On the CdiI immunity protein domain-containing protein from Pseudomonas, the binder covers a largely helical surface rich in acidic side chains. Glutamates and aspartates surround a patch of small residues, and an adjoining loop presents a histidine, a glutamine and a further aspartate. An 82-residue minibinder lays its β-strands across this site.

Target sequence: MSTEFPELHDFFGAYFHQDWPDEHGTAEEVLDAFLAESDVDDLRAIQQELNDLIERRKDESELRAYLLRELSCYYSYWIAWGTGEAWLRHIARRLSSRVDR

Starting binder: MKFEYKGAEIKIKVANKNKFRIIVRIPEKEEFWFVIIARIEGDILEVKIYHSDKVIERKEMISTKEELVELVKKIIDEVLNQ

Structure prediction before any mutation:
Amino acid sequence: MSTEFPELHDFFGAYFHQDWPDEHGTAEEVLDAFLAESDVDDLRAIQQELNDLIERRKDESELRAYLLRELSCYYSYWIAWGTGEAWLRHIARRLSSRVDR
Amino acid sequence: MKFEYKGAEIKIKVANKNKFRIIVRIPEKEEFWFVIIARIEGDILEVKIYHSDKVIERKEMISTKEELVELVKKIIDEVLNQ
């Protein structure tokens, strides 16, 4: 469990929890719910932490372990996205479209 | 809605009229982080609690936001006593 990125931990753990496929049909629907349910201040805080994580340039082995173990993410993103960096940049684009307008 | 109880910070997100996502954490205790997903089905609130690698299910009869908040506090008390 990590205290370095508390807002990211809240996001991944609360939305991509152990039963996320029962809650939503797809990972994109999970993101839709997150963006709809969150106020702008929460989104900006998560955006900042997400950008900081991306800029650390963790390799895929490190990033996967970090997401799954430290940030409590239960989504096997590599099946759809290949790498965590690709998936995180996708999330960052979704956040930017929502908050930077 | 955000509030504090016994050092725990609580965020309640309203997904829709019948569904709530609640995040509970104690900043100085990394192991005290969990998620509650509460869903109304008729007169019954179905509650799933995600704590570490455990998922706990409960069913409650509540009708108000105040009762939901009190349920959240009871769950926090139970986690703190373990």
């Amino acid at each position: 469990m990590s205290t370095e990125f508390p807002e990211l931990h809240d996001f991944f753990g609360a939305y991509f929890h152990q039963d996320w496929p029962d809650e939503h049909g797809t990972a994109e629907e999970v993101l839709d719910a997150f963006l709809a349910e969150s106020d702008v201040d929460d989104l900006r805080a998560i955006q900042q932490e997400l950008n900081d994580l991306i800029e650390r340039r963790k390799d895929e082995s490190e990033l996967r372990a970090y997401l799954l173990r430290e940030l409590s993410c239960y989504y096997s993103y590599w099946i759809a996205w290949g790498t965590g960096e690709a998936w995180l940049r996708h999330i960052a684009r979704r956040l930017s479209s929502r908050v930077d307008r | 809605m955000k509030f504090e109880y016994k050092g725990a910070e609580i965020k309640i997100k309203v997904a829709n009229k019948n569904k709530f996502r609640i995040i509970v954490r104690i900043p100085e205790k990394e192991e005290f982080w969990f998620v509650i997903i509460a869903r109304i089905e008729g007169d019954i609130l179905e509650v799933k609690i995600y704590h570490s690698d455990k998922v706990i299910e409960r069913k409650e009869m509540i009708s108000t936001k105040e009762e939901l908040v009190e349920l959240v506090k009871k769950i926090i008390d139970e986690v703190l006593n373990q």

All structures and changes in binding described here come from computation, and none from measurement. Each substitution is made in the binder, on the best design so far, called the current lead.

## Round 1: R21→Q

R21→Q, in strand 3, is predicted to impair binding. The arginine forms salt bridges with target E23 and E37, hydrogen-bonds to the backbone of A14 and rests against A14 and Y15. Glutamine keeps only the packing. The binder also shifts on the target, so the lost charge may not be the whole explanation.

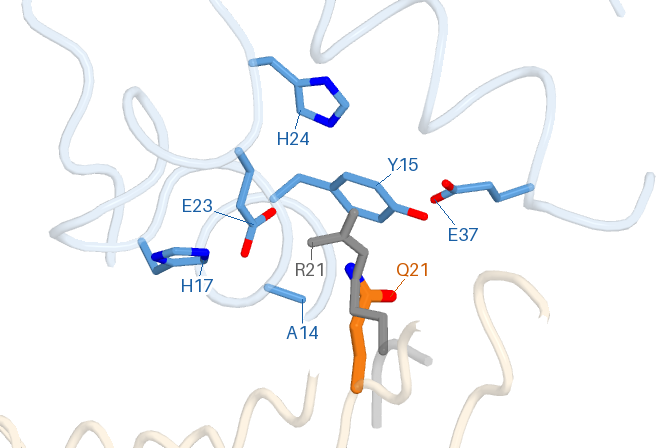
R21→Q beside target A14, Y15, E23 and E37, with the old side chain gray, the new one orange and target residues blue. Throughout, dashed lines are the polar contacts of just the one model drawn; the discussion ignores those that don't recur across predictions.

## Round 2: E31→D

E31→D, in strand 4, is predicted to improve binding and enters the current lead. Whereas glutamate only grazes target M1, the shorter aspartate lies against S2 and hydrogen-bonds to the backbone of T3. Elsewhere, binder R25 trades a salt bridge with target E7 for a hydrogen bond to H9, and the backbone of binder S52 bonds to target Y74. With charge unchanged, the gain probably reflects fit.

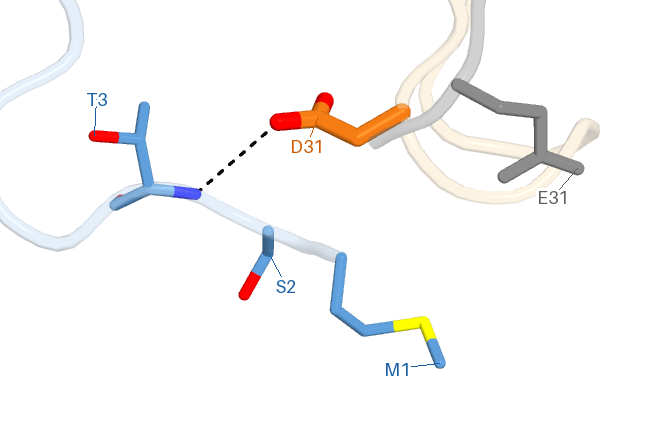
E31→D near target M1, S2 and T3, with the old binder superimposed on the new pose.

## Round 3: K13→V

In strand 2, K13→V is inferior by the score. Lysine lies along target Y15 and hydrogen-bonds to S38, while valine touches E37 instead. A short hydrocarbon appears to be a poor replacement for a long donor on this polar surface.

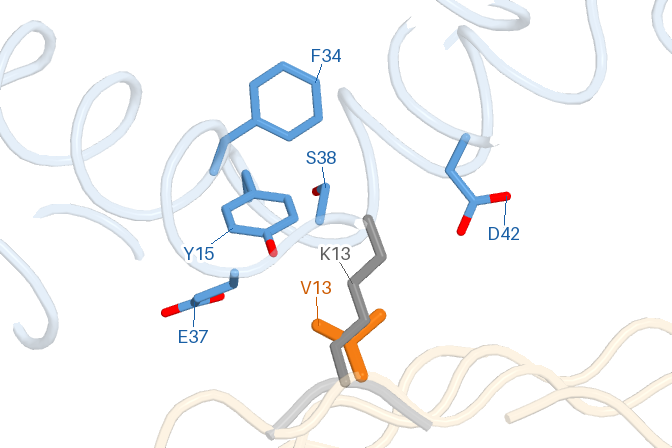
K13→V with target Y15, E37, S38 and D42.

## Round 4: R21→K

R21→K is predicted to destabilize the complex severely. Lysine retains the salt bridge to target E23 and the bond to the A14 backbone, but loses the bridge to E37, the hydrogen bond to Y15 and the packing against A14. Positive charge alone seems insufficient where arginine's broad guanidinium group can address several partners at once.

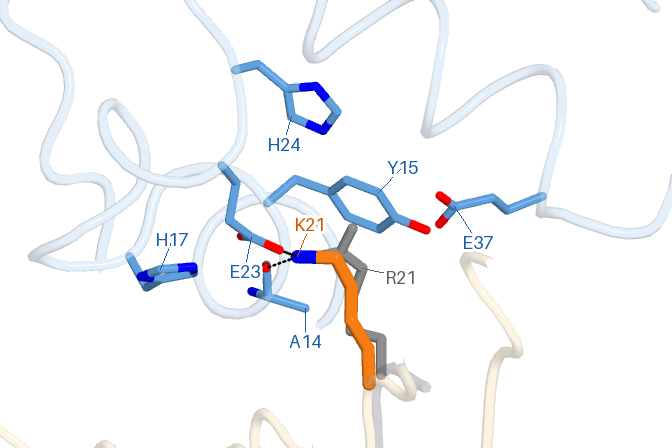
R21→K among target A14, Y15, E23 and E37.

## Round 5: R21→M

R21→M is predicted to be highly damaging. Methionine preserves the packing against target A14 and Y15 but makes none of arginine's polar contacts. Together with glutamine and lysine, it suggests that this position depends on the complete polar network.

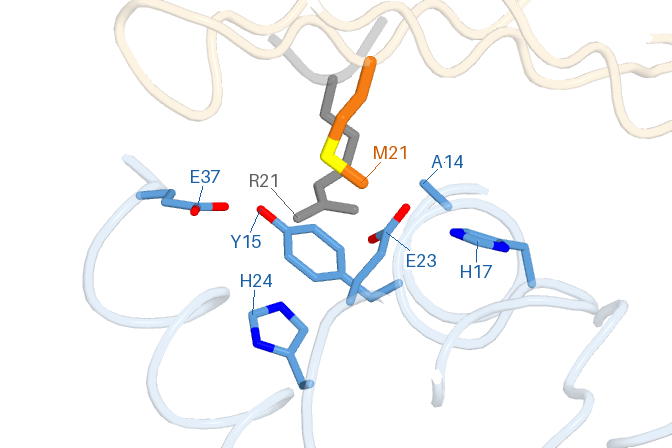
R21→M facing target A14, Y15, E23 and E37.

## Round 6: R25→Q

Farther along strand 3, R25→Q is predicted to impair binding greatly. Arginine hydrogen-bonds to target H9 and pairs with D10, which the shorter, neutral glutamine scarcely reaches. Binder W33 also loses its packing against target D10, so the cost may extend beyond the missing ion pair.

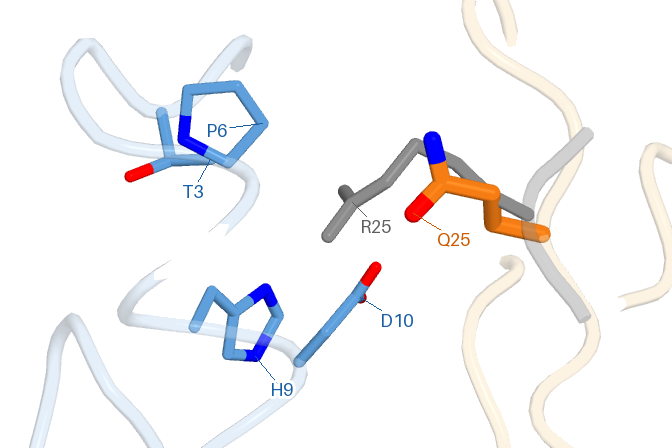
R25→Q with target P6, H9 and D10.

## Round 7: V14→Y

V14→Y, in strand 2, is far inferior by the score. Either side chain makes only glancing contact with target E37. Binder R25 switches from target H9 back to E7, but the contacts do not explain so large a loss.

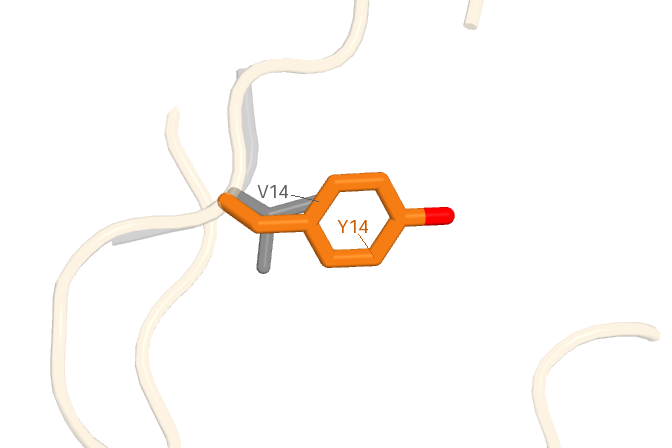
V14→Y, with no target residue near enough to be drawn.

## Round 8: D53→F

The loop substitution D53→F is predicted to be strongly destabilizing. Aspartate hydrogen-bonds to target Y74, whereas phenylalanine merely brushes Q18, and binder R25 loses its bond to target H9. The ring apparently removes a polar contact without finding a surface to bury itself against.

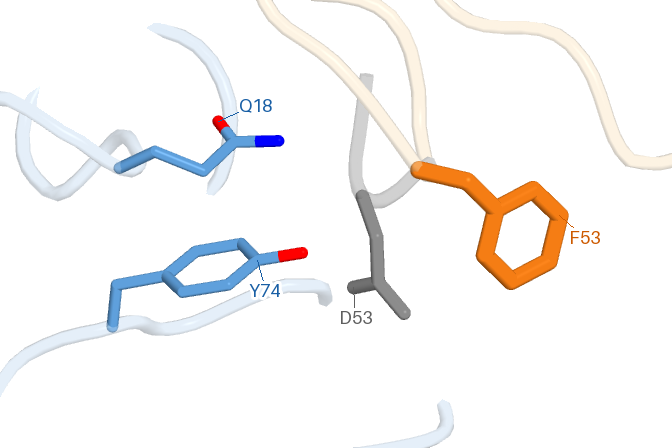
D53→F near target Q18 and Y74.

## Round 9: I23→R

I23→R, in strand 3, is predicted to be damaging. Isoleucine sits against target D10 and A14. Arginine gives up A14 and forms a salt bridge with D10, while binder R25 loses its links to target D10 and H9. The new cation seems to displace an existing partner of the carboxylate.

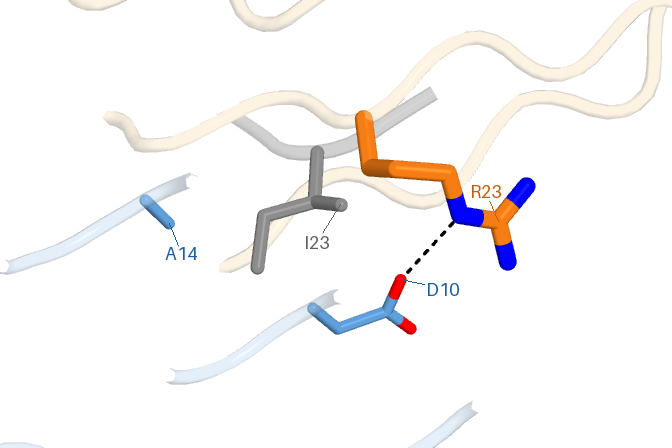
I23→R beside target D10 and A14.

## Round 10: Y50→F

Binding is predicted to be impaired by Y50→F, in strand 5. The ring still lies against the target loop at H17, Q18 and D19, but without its hydroxyl it cannot hydrogen-bond to D19. That bond probably contributes, although binder R25 also exchanges target H9 for E7.

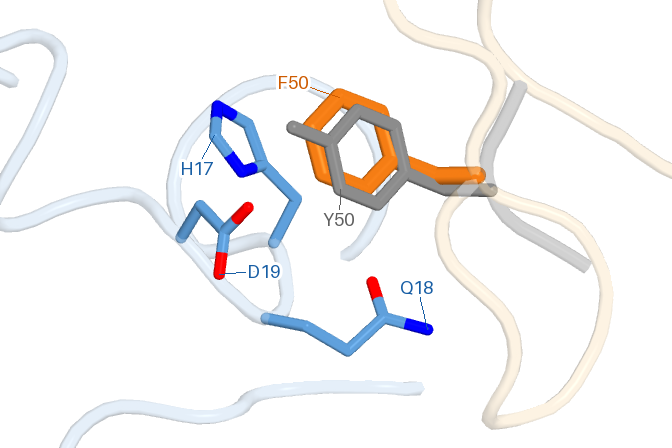
Y50→F against target H17, Q18 and D19.

## Round 11: W33→L

W33→L, in strand 4, is predicted to destabilize the complex. Tryptophan covers target H9, D10 and G13 and donates a hydrogen bond to D10. Leucine loses that bond and the contact with G13. Glycine leaves a flat spot on a helix, which a broad indole plausibly covers better.

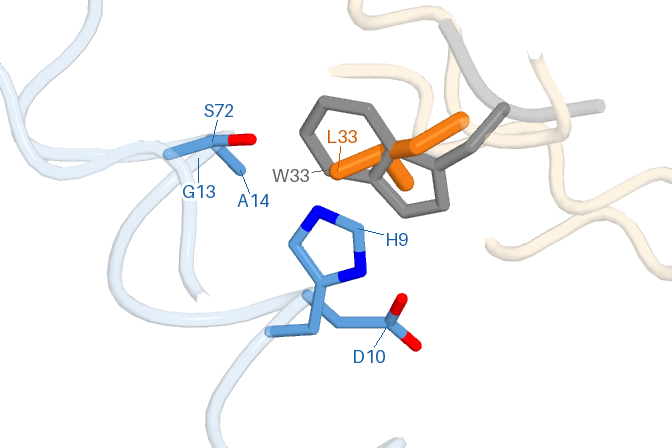
W33→L with target H9, D10, G13 and A14.

## Round 12: Y50→S

By the score, Y50→S is greatly inferior to the current lead. Serine keeps none of tyrosine's contacts with target H17, Q18 and D19, and the backbone of binder S52 loses its bonds to target Q18 and Y74. The loss exceeds that with phenylalanine, suggesting that the ring both packs and holds the neighboring binder loop in place.

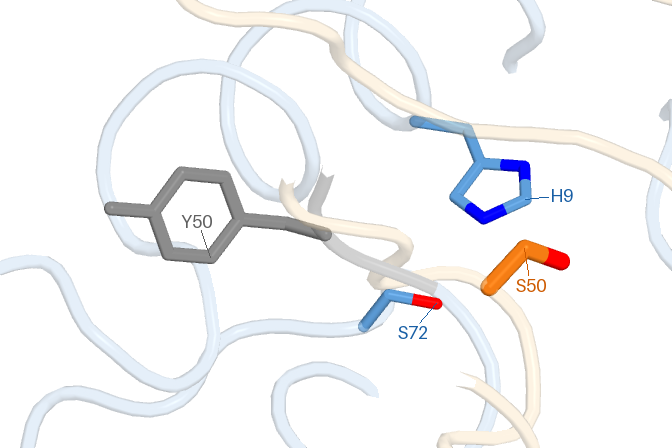
Y50→S with target H9 and S72, the old binder superimposed on the new pose.

## Round 13: E9→R

E9→R, in strand 2, is predicted to be advantageous and joins D31 in the current lead. Glutamate has no lasting contact with the target, whereas arginine forms salt bridges with E7 and D10. Binder W33 also gains contact with target S72. Reversing the charge likely suits this acidic helix, and unlike I23→R it sacrifices no existing contact.

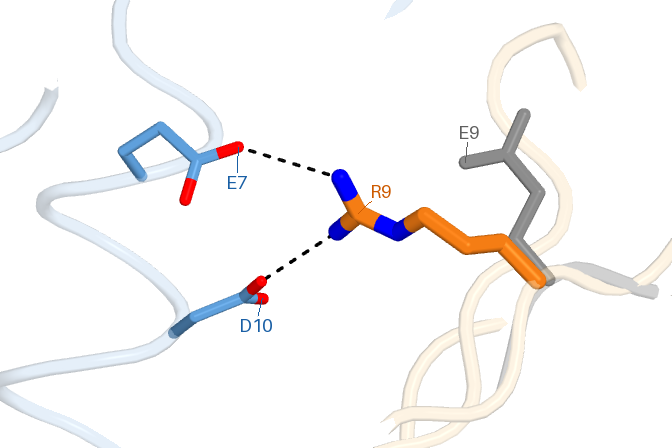
E9→R opposite target E7 and D10.

## Round 14: K13→F

K13→F is predicted to impair binding sharply. The hydrogen bond to target S38 disappears, and the ring only skims Y15, E37, S38 and D42. As with valine, nonpolar surface appears unable to replace the lysine amine.

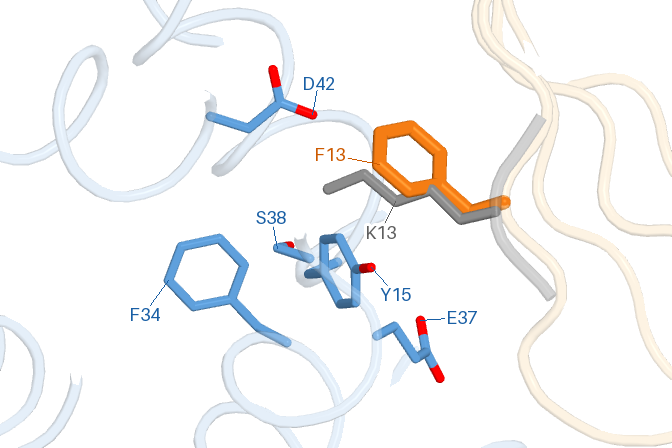
K13→F among target Y15, E37, S38 and D42.

## Round 15: S52→E

S52→E, in the loop after strand 5, is superior by the score and is carried forward. In the preceding lead, the serine backbone bonds to target Q18 but no longer to Y74. With glutamate it reaches Y74 as well, and binder K13 settles against target Y15. Because these hydrogen bonds use the main chain, the side chain may act indirectly, through loop conformation.

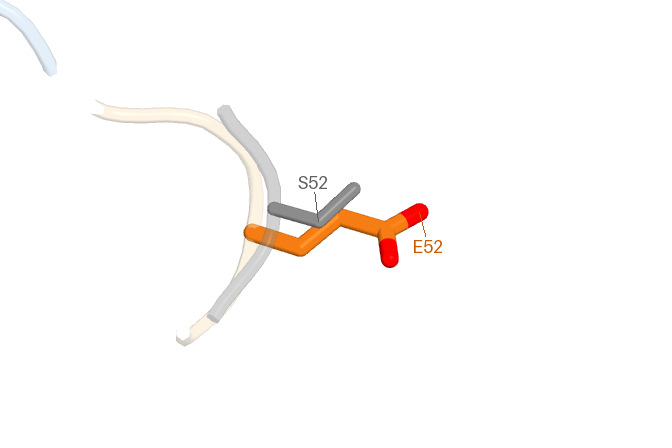
S52→E, with no target residue within drawing range.

## Round 16: K11→R

In strand 2, K11→R is predicted to be damaging. Lysine pairs with target E7 and D10, but arginine finds no persistent partner. Binder R9, whose bridges to these acids come and go between models, takes them up again, apparently without making good the loss. The two cations seem no more interchangeable here than at binder position 21.

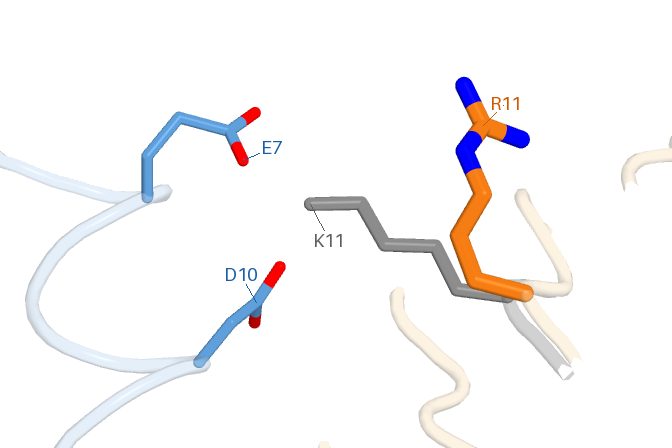
K11→R near target E7 and D10.

## Round 17: E52→T

E52→T is predicted to destabilize the complex. The backbone bond to target Q18 survives, but that to Y74 is lost, along with the packing of binder K13 and the hydrogen bond of binder R21 to target Y15. The β-branched threonine may favor a different loop shape.

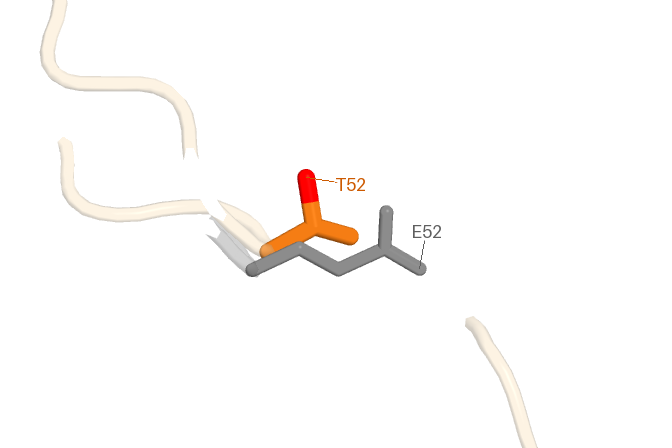
E52→T, with no target residue close enough to appear.

## Round 18: V35→F

V35→F, in strand 4, is inferior by the score. Valine touches target A14, and phenylalanine spreads over H9, D10 and G13 too. However, binder W33 loses its packing and hydrogen bond with target D10, which suggests that the larger ring gains ground by crowding its neighbor.

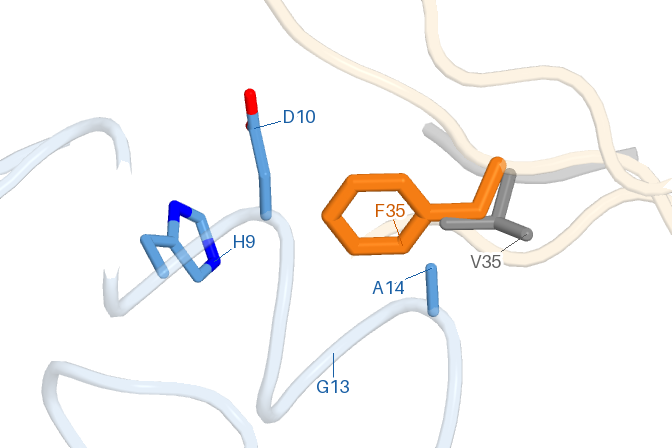
V35→F over target H9, D10, G13 and A14.

## Round 19: K13→E

K13→E is predicted to be severely damaging. Glutamate hydrogen-bonds to target Y15, but abandons S38 and brings negative charge close to E37 and D42. Binder R21 also loses its bond to target Y15. Repulsion probably compounds the loss of the amine common to every substitution at this position.

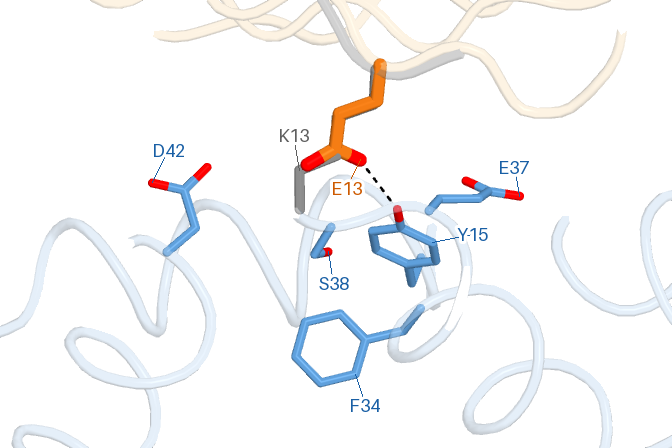
K13→E with target Y15, E37, S38 and D42.

## What the target asks of a binder

The best design carries E9→R + E31→D + S52→E. It is far superior to the starting binder by the score, and its interface is predicted with confidence.

Final binder: MKFEYKGARIKIKVANKNKFRIIVRIPEKEDFWFVIIARIEGDILEVKIYHEDKVIERKEMISTKEELVELVKKIIDEVLNQ

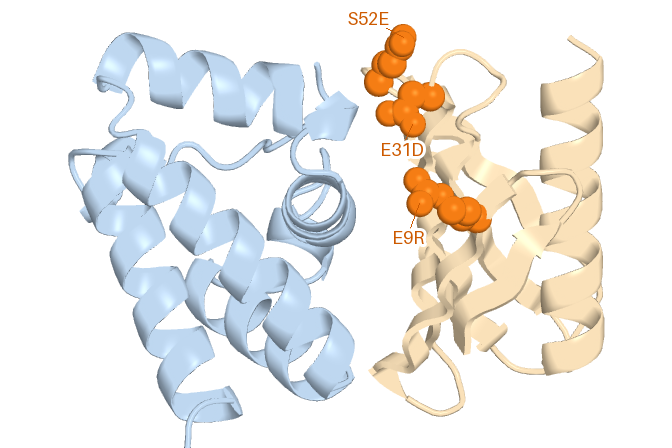
The final complex, with the target pale blue, the binder pale orange and the side chains from E9→R + E31→D + S52→E as orange spheres.

The predictions favor a sheet that presents particular cations to the target's acidic surface. Binder position 21 needs arginine to span target E23 and E37, position 25 arginine for target D10, position 11 lysine for target E7 and D10, and position 13 lysine for target Y15 and S38. Arginine at binder position 9 also helps, although its salt bridges do not persist in the final model.

For packing, the models prefer binder W33 over target G13, compact I23 and V35 against target A14, and Y50, with ring and hydroxyl, on the target's H17–D19 loop. Acidic residues are favored toward the margins, with binder D31 near the target's N-terminus and binder E52 and D53 by target Y74.

The predictions argue against placing a carboxylate beside target E37 and D42, replacing hydrogen-bonding side chains with nonpolar ones, and treating lysine and arginine as equivalents. They also disfavor tyrosine at binder position 14, for reasons that remain unclear, and added charge or bulk that takes a contact away from a neighbor.